Engineer: The target is tRNA lysidine(34) synthetase TilS from a Nitrospinota bacterium: MKEPASGESAELNVPGCTEIASVALRFNARLMPKKDEEFRSAPASQAFLDFDKTGGGIVVRFARPGDRFVPLGMSGTKKLKSFFIDEKVPREERRSIPILTTREDDIIWVYGKRISQSYRVTPDTKNVLLIEGEPGERLEATRR

The starting design is a 63-residue minibinder: QNFYEIDYIDEESAKEYLAWLIENGLEKEAKKFEKAWNEGASEQFLYLLIDKVKAELKRREEQ

Here is the predicted structure of the unmutated complex.
């Protein structure tokens, strides 16, 4: 069976683990009450999000032409292409960076780079969604 | 009162924000932010601290 890379999407298990084998990543999603100190040293592979604002469904896909979001700390919309340029992401790598969205296709996290401003944890957040990316299974190693 | 807005946190904007906090009688908040900044806290945590200040100022405005 063939799976074109440019159309790939999957809904995450929340809570739970989801393998994205095309990029050798596993996403672990957990729900928790808000605790400020757990954020303090969060690595780039972790996102802390306001779960209630997401609507409860999280989709992993890859970049599409015309994608836009409001990066954490900004007040205005930014084209995803411009964001990748500002972050100095090589063009060939952009297609393999997971883009996490709501079911309504609103971007919540550009994996390893930046969450969306509207989905950040705030003092009013009640339920936190922690999504962690970690190395996943690589299938190409089987032929040696 | 107007909230101080920061689009990106770098050394210059962090210093300006700390000065603003002190000028507005928010020394406890400035101390927390400075400690977090100096320790290399995540941007997610730093923006949570900023949002806590915004919430406090909004609470004062409602008096």
């Amino acid at each position: 069976m063939k799976e074109p890379a440019s159309g790939e999407s999957a809904e995450l298990n929340v809570p739970g683990c989801t393998e994205i084998a095309s990029v050798a990543l596993r996403f672990n999603a957990r729900l928790m009450p808000k605790k400020d100190e757990e954020f303090r040293s969060a690595p780039a592979s972790q996102a802390f999000l306001d779960f209630d604002k997401t609507g409860g469904g999280i989709v992993v896909r890859f970049a599409r032409p015309g994608d836009r979001f409001v990066p954490l700390g900004m007040s205005g919309t930014k084209k995803l292409k411009s964001f990748f340029i500002d972050e100095k992401v090589p063009r060939e790598e952009r297609r393999s960076i997971p883009i996490l969205t709501t079911r309504e296709d609103d971007i919540i996290w550009v994996y390893g780079k930046r969450i969306s401003q509207s989905y950040r944890v705030t003092p009013d957040t009640k339920n936190v969604l922690l999504i962690e990316g970690e190395p996943g299974e690589r299938l190409e190693a089987t032929r040696r | 009162q107007n909230f101080y807005e920061i689009d990106y946190i770098d050394e210059e904007s962090a210093k300006e924000y700390l000065a603003w906090l002190i000028e507005n009688g928010l020394e406890k908040e400035a101390k927390k932010f400075e400690k977090a900044w100096n320790e290399g806290a995540s941007e997610q945590f730093l923006y949570l601290l900023i949002d806590k200040v915004k919430a406090e100022l909004k609470r004062r405005e409602e008096q």

How does it sit?

Analyst: Mainly on its third helix. Binder Gln44 hydrogen-bonds to the backbone of target Gln46 and Phe48, while binder Leu48 rests against target Val121, Thr122 and Pro123. Binder Glu39, Glu43, Asp51 and Lys52 form salt bridges with target Arg40, Arg114, Arg120 and Asp36, respectively. Every structure and binding outcome here is computed, not measured.

Engineer: Call the running best the template. Its loop residues Phe3 and Glu5 make no lasting target contact. Does Phe3→Ala/Glu5→Arg improve binding, or is it a liability?

Analyst: It improves predicted binding and becomes the template. Ala3 stays unengaged and Arg5 only grazes target Ser75, so the contacts don't explain the gain.

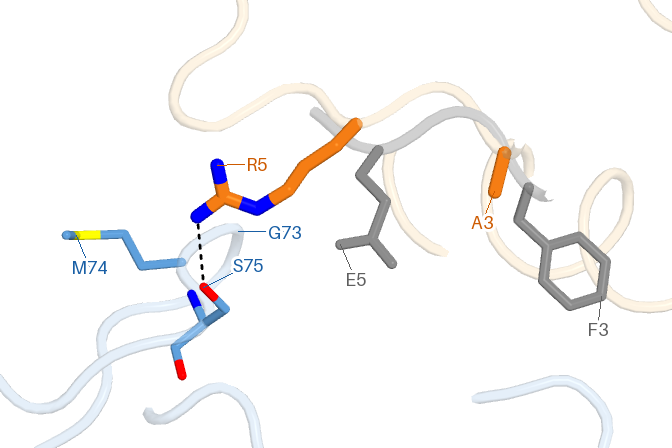
Phe3→Ala/Glu5→Arg near target Gly73, Met74 and Ser75, with old side chains gray, new ones orange and target residues blue. Throughout, dashed lines are the polar contacts of just the one model drawn; only those that persist from model to model count as bonds in the text.

Engineer: Binder loop residue Tyr8 touches target Met74 and hydrogen-bonds to Arg114. How would a candidate carrying Tyr8→Arg fare?

Analyst: Likely on par with the template, which stays. Arg8 pairs with target Glu87 but sits against positive Arg114, so attraction and repulsion may cancel.

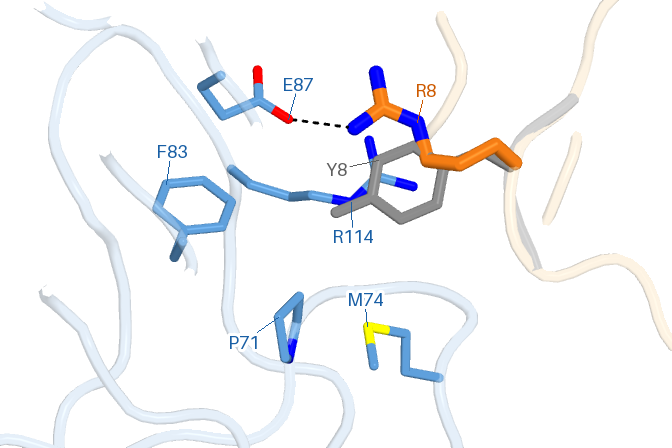
Tyr8→Arg beside target Met74, Glu87 and Arg114.

Engineer: In helix 3, Leu48 now contacts target Asp36, Phe39, Thr122 and Pro123. Tell me whether Leu48→Val affects binding.

Analyst: It seems to: predicted binding weakens sharply, so leucine stays. Val48 reaches only target Phe39, and binder Tyr8 loses its packing against target Arg114. Valine is probably too short to fill this site.

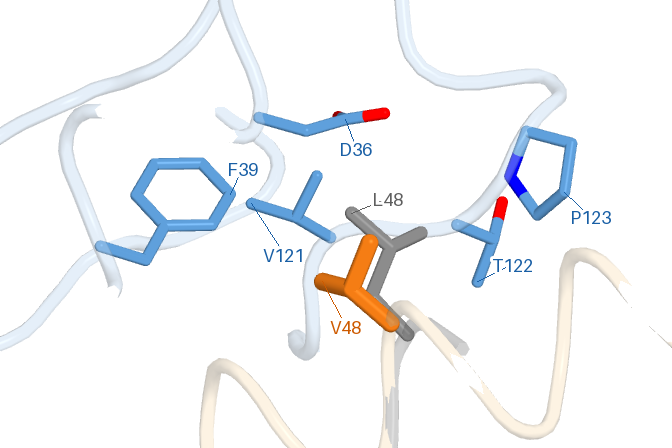
Leu48→Val among target Asp36, Phe39, Thr122 and Pro123.

Engineer: Binder loop residue Ile6 brushes target Gly73, and Tyr8 still meets target Met74 and Arg114. Would I regret ordering Ile6→Val/Tyr8→Arg?

Analyst: Not really; predicted binding is unchanged, and so is the template. Val6 keeps the faint contact, and Arg8 again meets both target Glu87 and Arg114, plausibly an even trade.

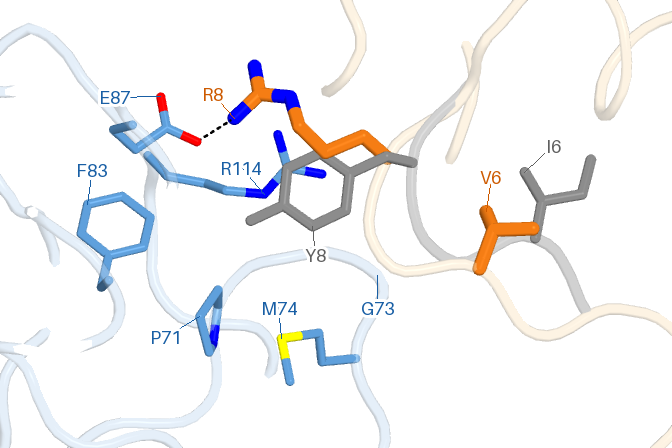
Ile6→Val/Tyr8→Arg near target Gly73, Glu87 and Arg114.

Engineer: Just before helix 3, Ser42 hydrogen-bonds to the backbone of target Phe39 and Arg40. Is the Ser42→Thr candidate a stronger binder?

Analyst: No, it's predicted to be equivalent and isn't kept. Threonine, which also has a hydroxyl, preserves those bonds and adds contact with target Ser41. Binder Gln44 loses its bond to target Gln46, perhaps offsetting that.

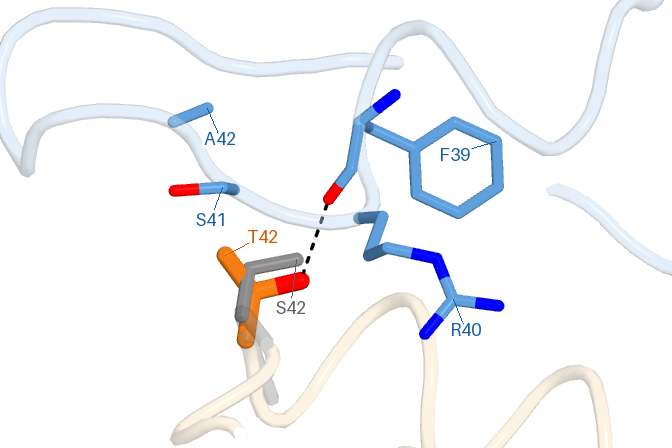
Ser42→Thr alongside target Phe39 through Ala42.

Engineer: Back to Leu48, against target Asp36, Phe39, Thr122 and Pro123. Does Leu48→Tyr help binding or hurt it?

Analyst: It's predicted to help, and joins the template. Tyr48 keeps those neighbors, reaches target Lys34 and Val121, and hydrogen-bonds to Asp36. The ring probably fills space that valine leaves empty, while its hydroxyl suits the polar rim.

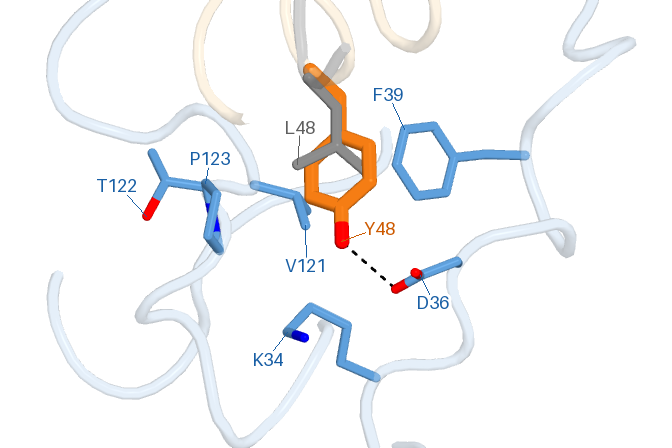
Leu48→Tyr among target Lys34, Asp36, Phe39 and Pro123.

Engineer: In helix 3, Glu43 pairs with target Arg114, while Val53 lacks a steady partner, as does binder loop residue Asp10. How would Asp10→Glu/Glu43→Arg/Val53→Ala fare?

Analyst: Likely better than the template, and all three carry forward. Arg43 lies against target Leu72 and Arg114, and Glu10 approaches target Glu87, both bringing like charges together. But the pose shifts, and binder Ala3 and Arg5 gain backbone hydrogen bonds to target Ser45 and Ala44. Those may outweigh the repulsion, though no single edit can be credited.

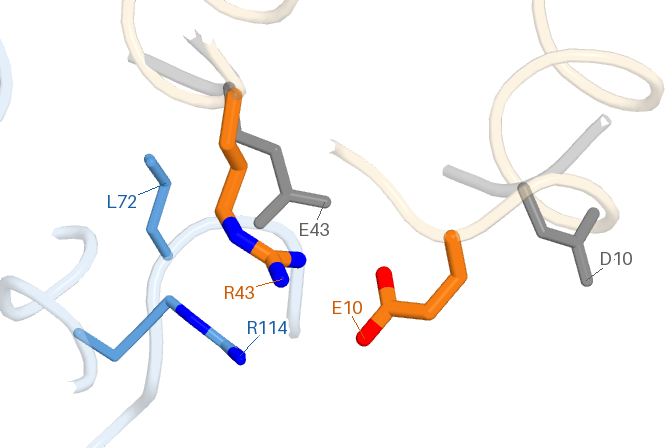
Asp10→Glu/Glu43→Arg with target Leu72 and Arg114.

Engineer: So Arg43 touches target Leu72 and Arg114. On the same helix, Gln44 bonds to the target backbone and Asp51 pairs with target Arg120. Tell me whether Arg43→Tyr/Gln44→Leu/Asp51→Asn affects binding.

Analyst: It seems to: computed binding is far weaker, and the candidate is dropped. It can't be placed reliably, so its contacts are unknown. Removing Gln44's amide and Asp51's charge could cost two anchors, but the edits aren't separated.

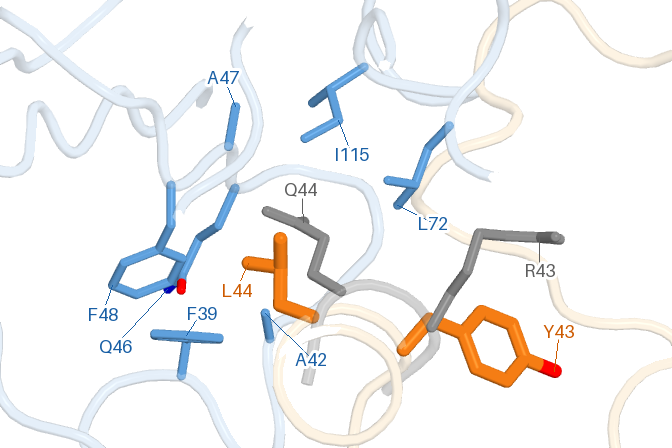
Arg43→Tyr/Gln44→Leu, overlaid on the template's pose, near target Gln46, Phe48 and Leu72.

Engineer: Binder loop residue Asp7 leans on target Ala44. Is Asp7→Val something I'd regret ordering?

Analyst: Probably; predicted binding gets worse, so aspartate stays. Val7 still touches target Ala44, and the contacts offer no clear cause.

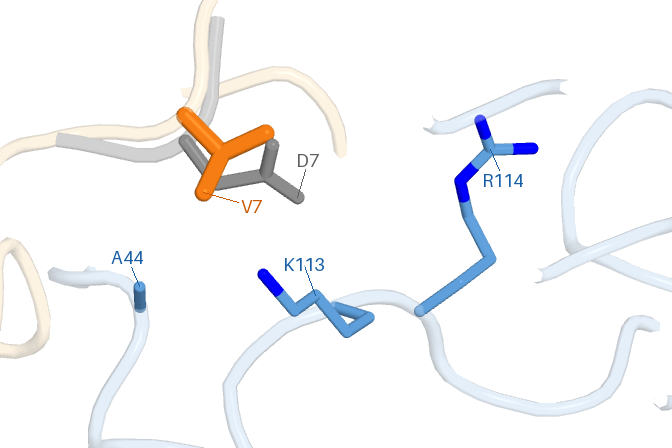
Asp7→Val near target Ala44, Lys113 and Arg114.

Engineer: Phe45, in helix 3, covers target Glu37, Phe39 and Arg40. Does the Phe45→Arg candidate bind more strongly?

Analyst: No, it's modelled as equivalent, and the template stands. Arg45 retains only target Phe39, while binder Ser42 gains contacts with target Ser41. Such local adjustments may compensate for the ring.

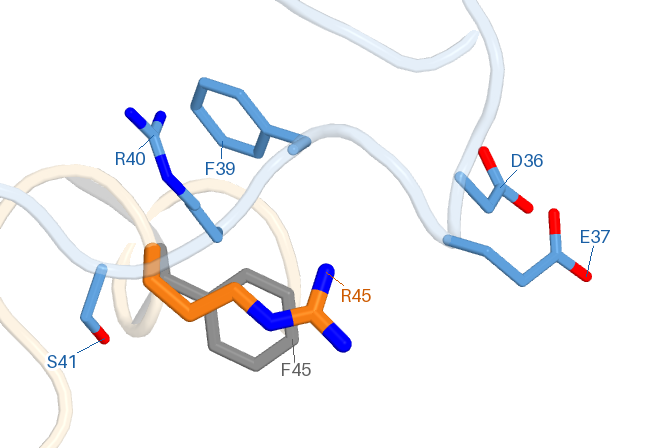
Phe45→Arg beside target Glu37, Phe39 and Arg40.

Engineer: Tyr17, in helix 1, just skims target Gly73. Is Tyr17→Ala an improvement or a liability?

Analyst: A predicted improvement, giving a new template. Ala17 has no stable target contact, but binder Asp7 gains a backbone hydrogen bond with target Ala42, and binder Glu10 a salt bridge with target Arg114. Removing bulk may let that loop settle.

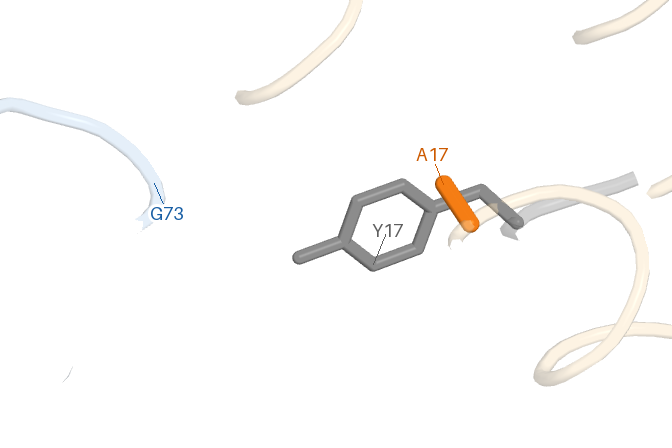
Tyr17→Ala near target Gly73.

Engineer: Lys52, in helix 3, pairs with target Asp36 and touches Pro123. Were the binder to carry Lys52→Arg, how would it fare?

Analyst: Likely level with the template, so lysine remains. Arginine keeps both contacts, suggesting that either positive side chain serves.

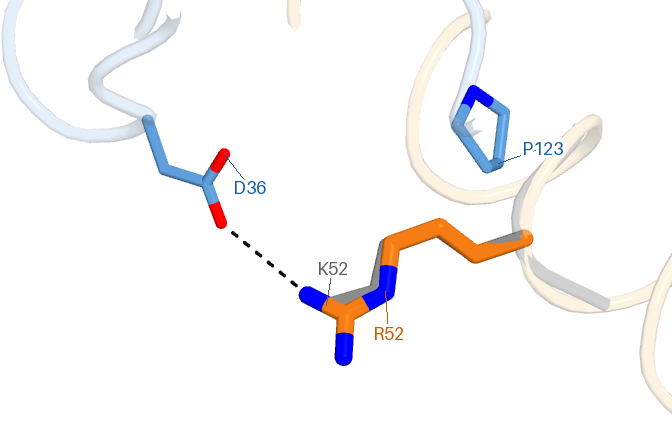
Lys52→Arg beside target Asp36 and Pro123.

Engineer: Binder loop residue Tyr4 rests on target Ser45 and Pro135. Tell me whether Tyr4→Phe affects binding.

Analyst: It doesn't appear to in the predictions, and tyrosine stays. Phe4 meets the same residues, so the hydroxyl looks dispensable.

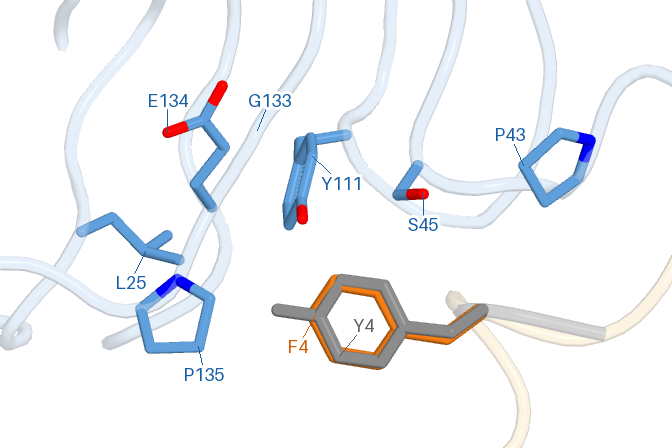
Tyr4→Phe near target Ser45 and Pro135.

Engineer: In that loop, Ile6 now sits against target Ser41. Would I regret ordering Ile6→Leu?

Analyst: Probably; expected binding worsens, so it isn't kept. Leu6 only grazes target Ala44, and binder Ala3 loses its hydrogen bonds to target Ala44 and Ser45. Branching next to the backbone, shared by isoleucine and the valine tolerated earlier, may keep this stretch extended.

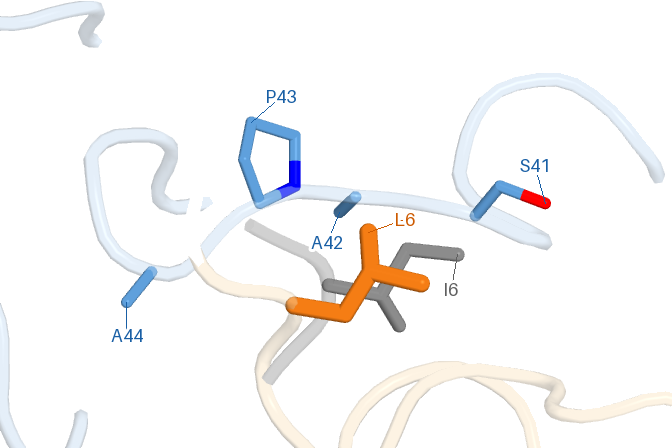
Ile6→Leu alongside target Ser41 through Ala44.

Engineer: Its neighbor Arg5 bonds to target Ala44, backbone to backbone. Is the Arg5→Asn candidate stronger than the template?

Analyst: No, it's computed as equivalent, and arginine stays. Asn5 keeps the bond, presumably because it needs no side-chain atoms.

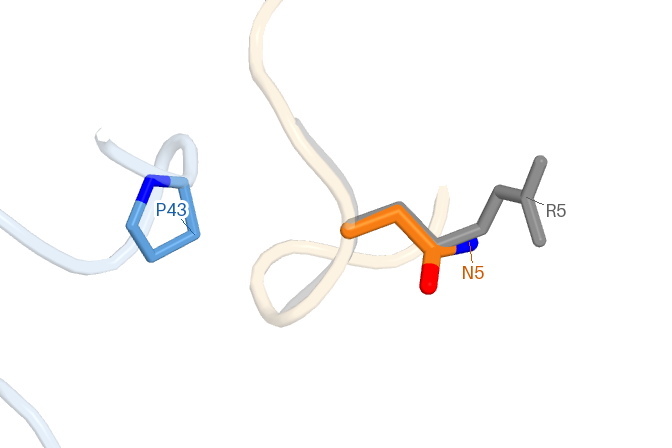
Arg5→Asn near target Pro43.

Engineer: Binder Asp7 bonds to target Ala42 and touches Ala44; binder Phe45 still covers target Glu37, Phe39 and Arg40. Does Asp7→Asn/Phe45→Leu improve binding, or is it a liability?

Analyst: It's a predicted liability and is set aside. Asn7 trades the Ala42 bond for one to target Lys113's backbone, Leu45 loses target Glu37, and binder Ser42 and Gln44 each lose a hydrogen bond. The earlier single edits point toward position 7, without proving it.

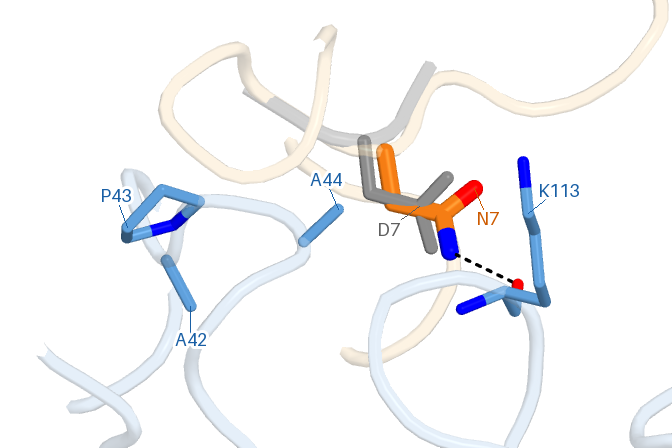
Asp7→Asn near target Ala42, Ala44 and Lys113.

Engineer: In the binder's opening loop, Ala3 bonds to target Ala44 and Ser45, Tyr4 touches target Ser45 and Pro135, and Arg5 bonds to target Ala44. How would Ala3→Phe/Tyr4→Phe/Arg5→Tyr fare?

Analyst: Likely worse than the template, which holds. Phe3 takes over the patch around target Pro135, Phe4 merely brushes target Pro43, and binder Asp7 loses its backbone bond. Since Tyr4→Phe alone looks neutral, the new rings at 3 or 5 may displace the loop.

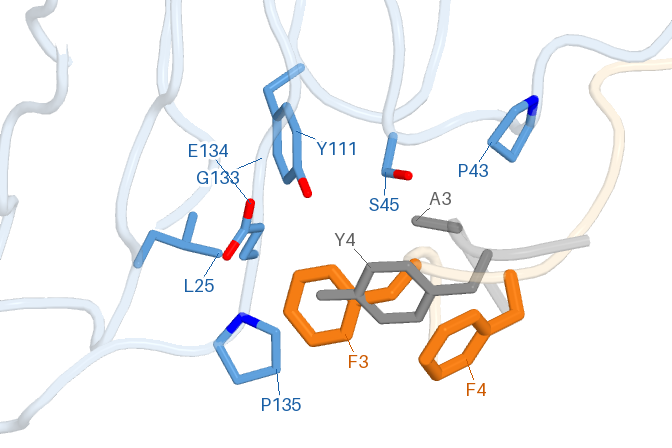
Ala3→Phe/Tyr4→Phe near target Leu25, Pro43, Ser45 and Pro135.

Engineer: In helix 3, Arg43 contacts target Leu72 and Arg114, and Tyr47 contacts target Leu72 and Gly73. Tell me whether Arg43→Lys/Tyr47→Phe affects binding.

Analyst: It seems to: predicted binding falls steeply, and neither edit is kept. Phe47 preserves its packing, but Lys43 loses target Leu72 while staying beside Arg114, and binder Ala3 loses backbone bonds. Lysine may retain the repulsion without the compensating fit, though the missing hydroxyl could also matter.

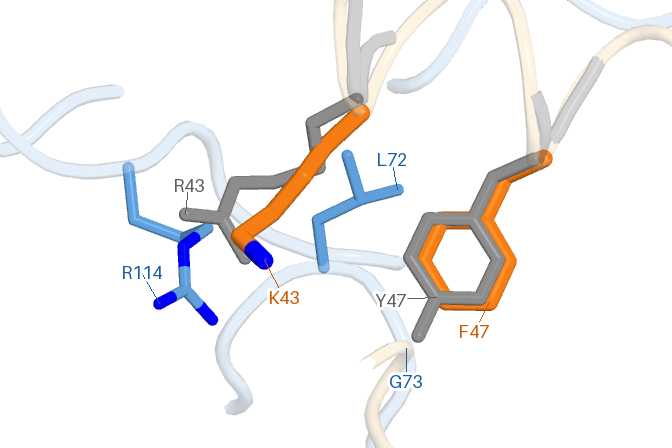
Arg43→Lys/Tyr47→Phe beside target Leu72, Gly73 and Arg114.

Engineer: Which design comes out best?

Analyst: The one carrying Phe3→Ala/Glu5→Arg/Asp10→Glu/Tyr17→Ala/Glu43→Arg/Leu48→Tyr/Val53→Ala. Its interface is confidently modelled, and it's predicted to bind far better than the start. Its sequence is: QNAYRIDYIEEESAKEALAWLIENGLEKEAKKFEKAWNEGASRQFLYYLIDKAKAELKRREEQ

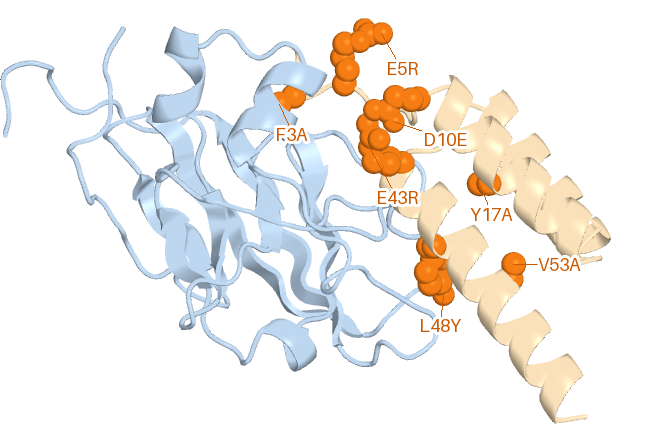
The final complex, target pale blue and binder pale orange, with side chains that differ from the start as orange spheres.

Engineer: What does this target want from a binder?

Analyst: The predictions favor a helix with tyrosine at 48, spanning target Phe39 and Pro123 and bonding to Asp36. Around it, the binder keeps a small hydroxyl side chain at 42 and an amide at 44 for the target backbone, an acid at 51 for target Arg120, and a positive charge at 52 for target Asp36. They also favor an opening loop that pairs its backbone with target Ala42, Ala44 and Ser45, apparently helped by binder Ile6, Asp7 and a small residue at 17.

Binder positions 4, 5, 8 and 45 tolerate some change. The predictions argue against shrinking 48, loading the loop with rings, changing 43, 44 and 51 together, or assuming that similar residues can replace Ile6 or the Arg43 and Tyr47 pair.